Client: How does an antibody grip a mostly helical surface where arginines and glutamates sit side by side, with hydrophobic residues scattered between them? My target is the ATP-cone domain of the transcriptional repressor NrdR from Anaeromyxobacter sp.

Target: PQVVKKDGRREAFDRAKIVEGVATACQKRPVSTEQVEALVSAVERQVQELGEREIRTTVIGEAVMQRLRTLDEVAYVRFASVYRAFRDVGE

Starting Fv: VH: QVQLVQSGAEVKKPGASVKVSCKGSGYTFTDYPIHWVRQAPGQRLEWIGEIDPEYNKTKYNQKFKGRVTLTVDISASTAYMELSSLRSEDTAVYYCARELFAGRLDIWGQGTLVTVSS VL: DVVMTQSPLSLPVTPGEPASISCRSSQSLDSSNGPTYLNWYLQKPGQSPQLLIYGISNRASGVPDRFSGSGSGTDFTLKISRVEAEDVGVYYCMQSSLRTSTFGQGTKVEIK

Here is the predicted structure of the unmutated complex.
Amino acid sequence: PQVVKKDGRREAFDRAKIVEGVATACQKRPVSTEQVEALVSAVERQVQELGEREIRTTVIGEAVMQRLRTLDEVAYVRFASVYRAFRDVGE
Amino acid sequence: QVQLVQSGAEVKKPGASVKVSCKGSGYTFTDYPIHWVRQAPGQRLEWIGEIDPEYNKTKYNQKFKGRVTLTVDISASTAYMELSSLRSEDTAVYYCARELFAGRLDIWGQGTLVTVSS
Amino acid sequence: DVVMTQSPLSLPVTPGEPASISCRSSQSLDSSNGPTYLNWYLQKPGQSPQLLIYGISNRASGVPDRFSGSGSGTDFTLKISRVEAEDVGVYYCMQSSLRTSTFGQGTKVEIK
């Protein structure tokens, strides 16, 4: 699906960008590369199951944070900080 | 169609156990936590707990800890709630609900009435 | 454990007029780095609950724009700008921001 930014811009869903963001949040955490890939694959499936042609970037961020909150709380906090700052600036 | 279908009504005696099932369909079952919520006649919604089949983790309302067990059967796309040592005050409708994102319970089962009487 | 307190518990309204429901938590729901998971549900008579508002102020899919949510910290509000007959039922706030989830007692909205 197309990803709609806060400012209305559209871009294609970029799985690799999400993997990179999650992996960065998980640096020095007991989270394997397989776990990162599985997390992002689950997010990708959830987005596809919504069946919408366009989705907001916040949907992707929420799906990632929900999973990180359960998987690793420190990685969750790291990812949420970047996510929150992006939302605030983009407003 | 995304839906949660629960098992039928149950009548139990005090001291017994009940196991309610919740079958998910129309979506990837393991991607979404399942919450359990009950409602005694004329009373508020009360959160029982949640199970995350992706990470095999549970959380329980402390009120029910020791009496409730949440499990899943991934191959059957079914979640279960078992409540033991039943009392008359456990008479309620028990709901399962799917968590989409950020605590959003977007799809709810139809509810299962459990009646505990002597 | 977090206690969620709603007021009023009963809210008779005239169709076309506004309604406001308060939800207060015993602990701040502010997160240092994440969203606040404060949601509102409506349970219409004889039905399962349905999601109205998530994350304080975001309307769920298909929810009319006459519903709005606001708040922070310990104090949250659901507003209905013009109540319609289909809006009757019990409204619940729910927090999932801390380790467990908690519902408020519910606010019964009915037409007078």

Consultant: It has to accommodate both charges while finding nonpolar surface to cover. Every structure and outcome here is computed, with no measurement behind it. Numbering is sequential along each chain, and antibody residues are marked heavy or light.

Client: What does heavy G103L do in CDR-H3?

Consultant: It gives a predicted gain and becomes the current lead. Glycine has no stable contact, whereas leucine lies against target R69. That arginine trades its hydrogen bonds to the CDR-L3 backbone for a salt bridge with heavy E99. The leucine plausibly supports the arginine's hydrocarbon stem while leaving its charged tip free to pair.

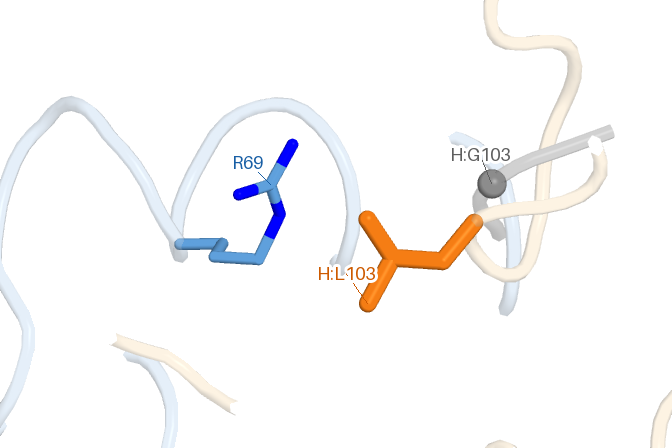
Heavy G103L beside target R69, with the old side chain gray, the new one orange and target residues blue. Throughout, dashed lines are the polar contacts of just the one model drawn; some don't hold up in repeat predictions, and the text doesn't count them.

Client: What about heavy Y32D and K59D with light R99N?

Consultant: That is a large predicted loss, so the current lead stays. Heavy Y32 in CDR-H1 normally touches target Q46 and hydrogen-bonds to target E49, heavy K59 sits near target R69, and light R99 has no regular partner. The candidate cannot be placed reliably, so its new contacts are unknown and no single mutation takes the blame.

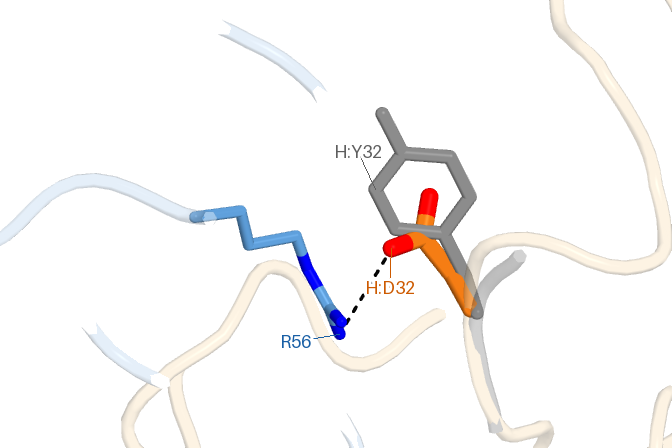
Heavy Y32D with target R56, the old binder overlaid on the new pose.

Client: And heavy L100I with light T100S?

Consultant: Predicted binding is essentially unchanged, and neither is kept. In CDR-H3, leucine grazes target Q66, while isoleucine makes a backbone hydrogen bond to it. The CDR-L3 position has no lasting contact either way.

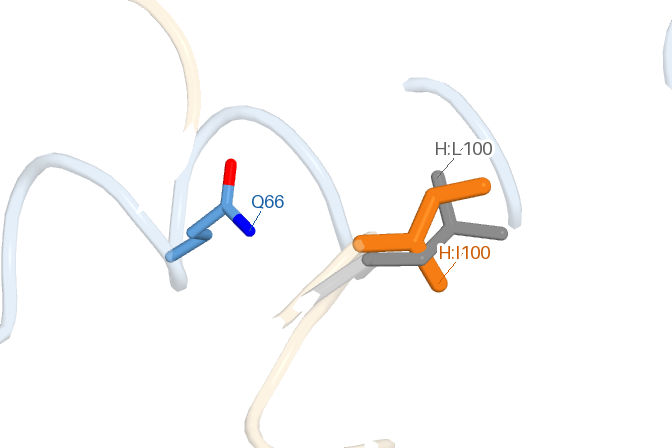
Heavy L100I next to target Q66.

Client: How does heavy R104K fare?

Consultant: It underperforms in silico and is dropped. The CDR-H3 arginine forms a salt bridge with target E62, which the shorter lysine does not maintain despite having the same charge. That alone does not establish the missing bridge as the cause.

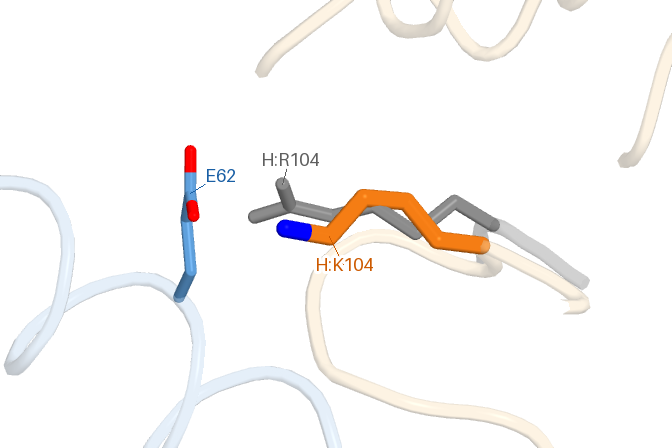
Heavy R104K and target E62.

Client: Suppose heavy D52Q is paired with light R99V?

Consultant: The pair is predicted to improve binding, and both enter the current lead. In CDR-H2, glutamine still rests on target T70 but gives up aspartate's hydrogen bond, while heavy E99 gains one to target Q66. Light position 99 has no steady contact before or after. Removing either charge might help, but their effects cannot be separated.

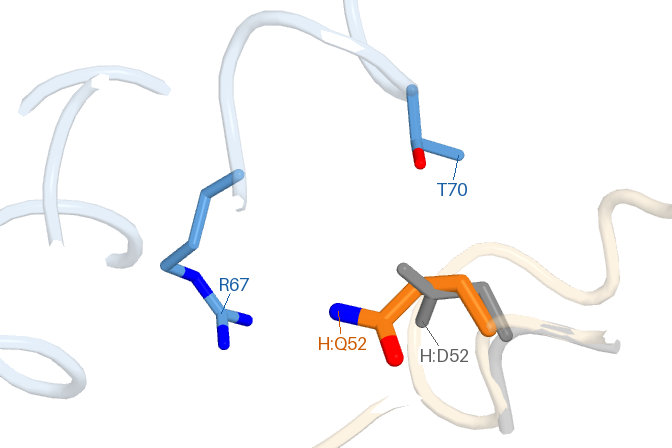
Heavy D52Q with target R67 and T70.

Client: What happens with heavy T28H in CDR-H1?

Consultant: It comes out level with the current lead and is not adopted. Histidine preserves threonine's hydrogen bonds to target E49 and adds packing against target R45 and E49, with no net predicted benefit.

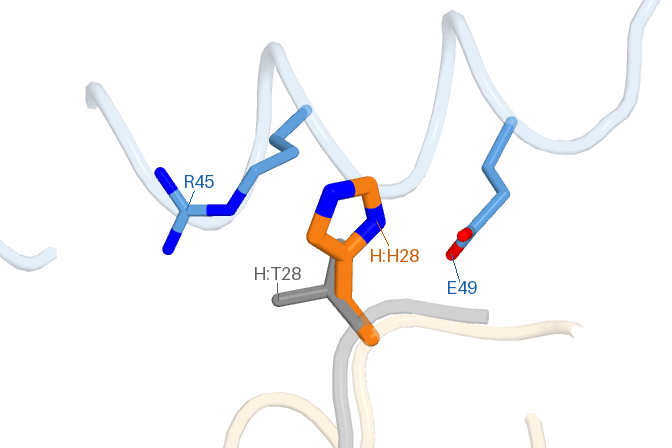
Heavy T28H near target R45 and E49.

Client: And heavy T28R, P33Q and E99Y together?

Consultant: This candidate underperforms badly in silico and is discarded. In CDR-H3, tyrosine merely leans on target Q66, where glutamate offers hydrogen bonds plus a salt bridge to target R69. Heavy R28 loses threonine's bonds to target E49 and brings positive charge near target R45. Heavy Q33 exchanges proline's contact with target Q66 for a hydrogen bond to target T70. Poorer charge matching is a likely contributor, though no mutation is isolated.

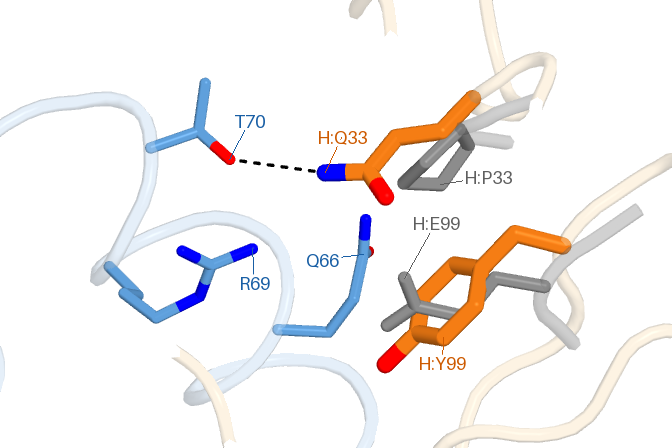
Heavy E99Y and P33Q with target Q66, R69 and T70.

Client: What does heavy A102H change?

Consultant: Predicted binding hardly moves, so alanine stays. This CDR-H3 position already touches target E62, and histidine extends to target M65 and F86. Neighboring heavy L100 and F101 each lose a contact, which may offset the added surface.

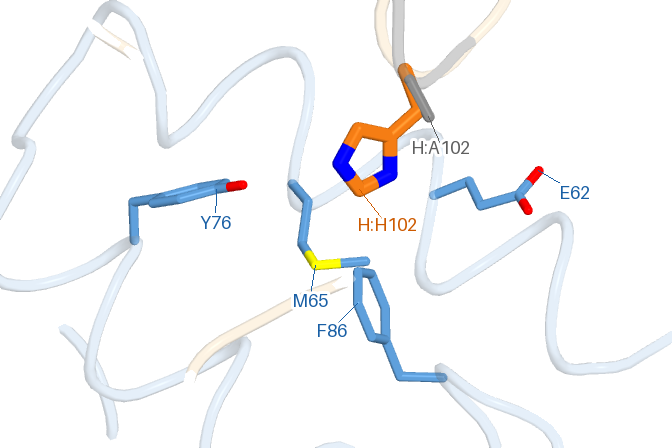
Heavy A102H among target E62, M65, Y76 and F86.

Client: How about heavy Y32L?

Consultant: It is predicted to impair binding and is set aside. Leucine still meets target Q46 but cannot reproduce tyrosine's hydrogen bond to target E49. This spot appears to suit a ring that both packs and presents a hydroxyl to the carboxylate.

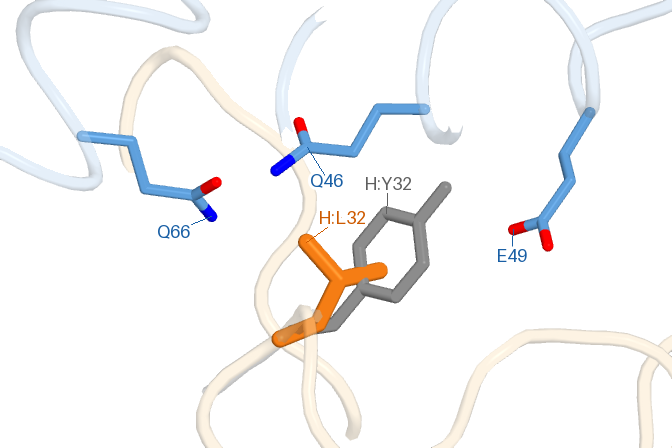
Heavy Y32L with target Q46, E49 and Q66.

Client: What of heavy D31Y with light P35L and L98M?

Consultant: The result is a predicted loss, and none carries forward. In CDR-H1, tyrosine replaces aspartate's salt bridge to target R45 with a hydrogen bond and packing, while heavy Y32 loses its bond to target E49. Light L35 keeps proline's contact with target M65 and adds target Y83, but light M98 gives up leucine's packing on target R69 and Y76. Either chain could be responsible.

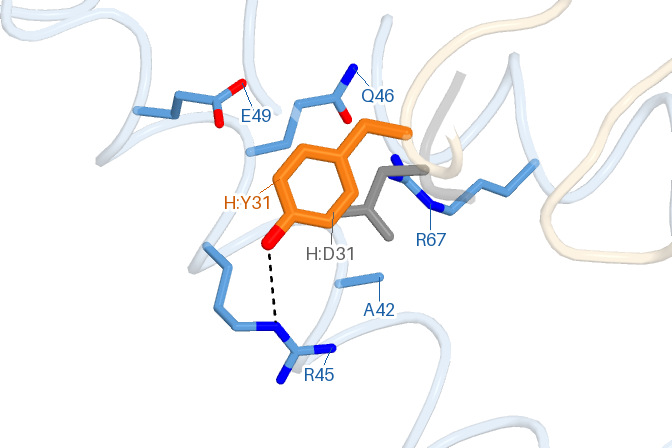
Heavy D31Y with target A42, R45, Q46, E49 and R67.

Client: And heavy R104Y?

Consultant: It roughly ties in silico, so arginine remains. Like lysine, tyrosine loses the salt bridge to target E62 and finds no stable partner. The bridge therefore looks dispensable, and contacts at this position do not explain why lysine fares worse.

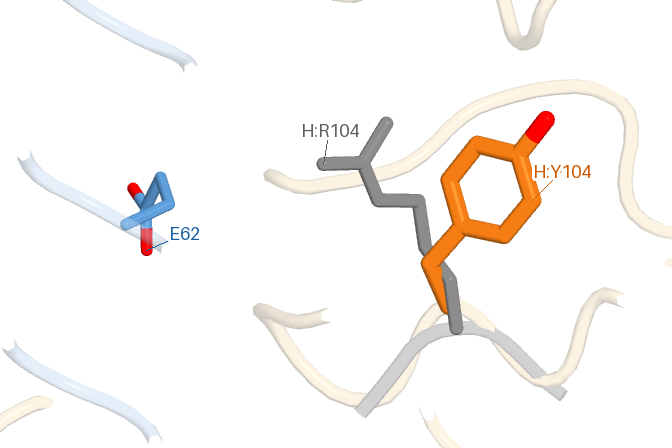
Heavy R104Y and target E62.

Client: What comes of heavy Q52F and T58A with light N33K?

Consultant: This candidate outperforms the current lead in silico and replaces it. Where glutamine contacts only target T70, phenylalanine spreads across target Q66, R67 and T70. Target R67 also gains a salt bridge with heavy D31, and a hydrogen bond and packing with heavy Y55. In CDR-L1, lysine settles against target V77, which asparagine only brushes. Heavy position 58 has no steady contact in either form. A flat ring covering the stems of polar side chains is a plausible explanation, but credit belongs to the set.

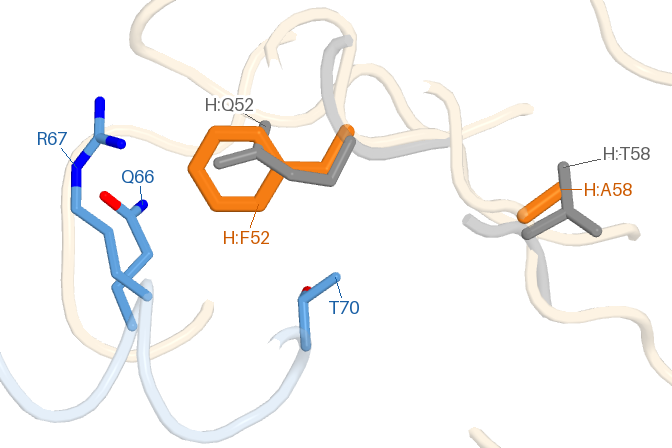
Heavy Q52F and T58A with target Q66, R67 and T70.

Client: What if heavy H35E accompanies heavy A102H?

Consultant: Together they bring a predicted loss and are rejected. Heavy H35 in CDR-H1 skims target R69, while glutamate holds no contact. Heavy H102 makes a backbone hydrogen bond to target E62 in place of alanine's packing. The pose shifts, separating heavy E50 from target R69 and heavy F52 from target T70. Since heavy A102H alone is neutral on an earlier lead, suspicion falls on the glutamate or the combination.

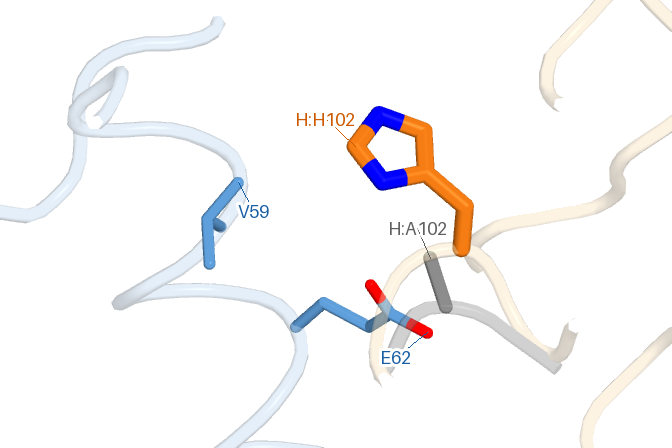
Heavy A102H with target V59 and E62, the old binder overlaid on the new pose.

Client: What does the charge reversal heavy D31K do?

Consultant: It makes little difference to predicted binding and is not retained. Lysine keeps the contacts with target Q46, but aspartate's salt bridges to target R45 and R67 become like-charge encounters. Relief of repulsion from target E49 may partly compensate.

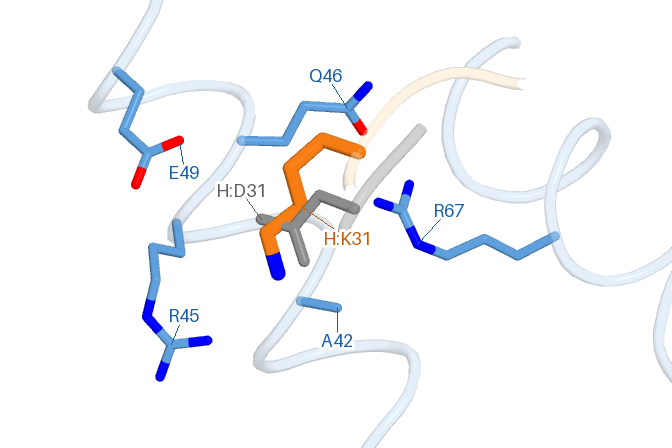
Heavy D31K with target A42, R45, Q46, E49 and R67.

Client: And light Y37L in CDR-L1?

Consultant: The prediction is about even, leaving the current lead in place. Tyrosine's hydrogen bond to target Y76 disappears and leucine makes no steady contact, suggesting that the bond is minor or that new contacts elsewhere make up for it.

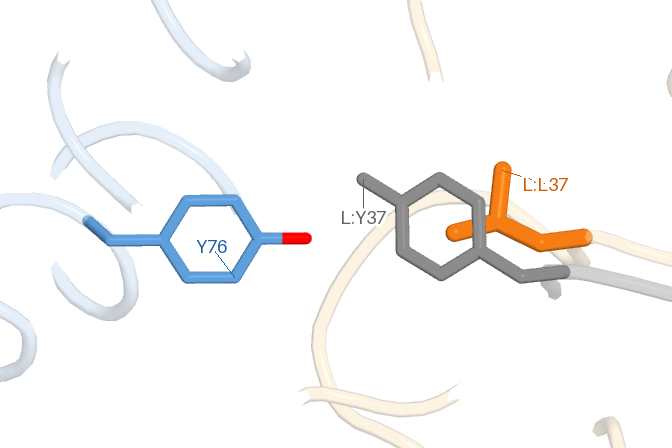
Light Y37L beside target Y76.

Client: Which design is best overall?

Consultant: The one carrying heavy D52F (by way of glutamine), T58A and G103L, with light N33K and R99V. It shows a large predicted gain over the start, and its interface is modelled with confidence.

Final Fv: VH: QVQLVQSGAEVKKPGASVKVSCKGSGYTFTDYPIHWVRQAPGQRLEWIGEIFPEYNKAKYNQKFKGRVTLTVDISASTAYMELSSLRSEDTAVYYCARELFALRLDIWGQGTLVTVSS VL: DVVMTQSPLSLPVTPGEPASISCRSSQSLDSSKGPTYLNWYLQKPGQSPQLLIYGISNRASGVPDRFSGSGSGTDFTLKISRVEAEDVGVYYCMQSSLVTSTFGQGTKVEIK

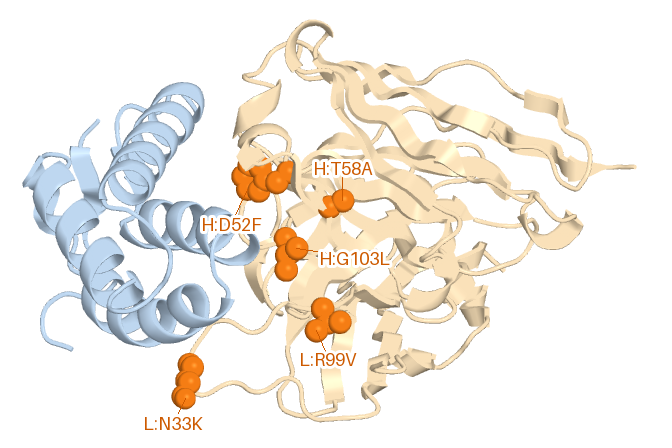
The final complex, with the target pale blue, the binder pale orange and side chains that differ from the start as orange spheres.

Client: So what does this target want from a binder?

Consultant: The predictions favor nonpolar packing around target Q66, R67, R69 and T70, with acidic partners for the arginines. Leucine at heavy 103 has the clearest support, while phenylalanine at heavy 52 is favored as part of a set. Heavy E50 and E99 pair with target R69, and heavy E54 with target R67. Heavy 32 prefers tyrosine, bonding to target E49. Heavy F101 covers target L50, V59 and A63, though no candidate varies it.

They disfavor leucine at heavy 32, lysine at heavy 104, and combinations that strip target R69 of an acidic partner. Heavy 31 and light 37 tolerate some change, and extra contacts alone do not guarantee better predicted binding.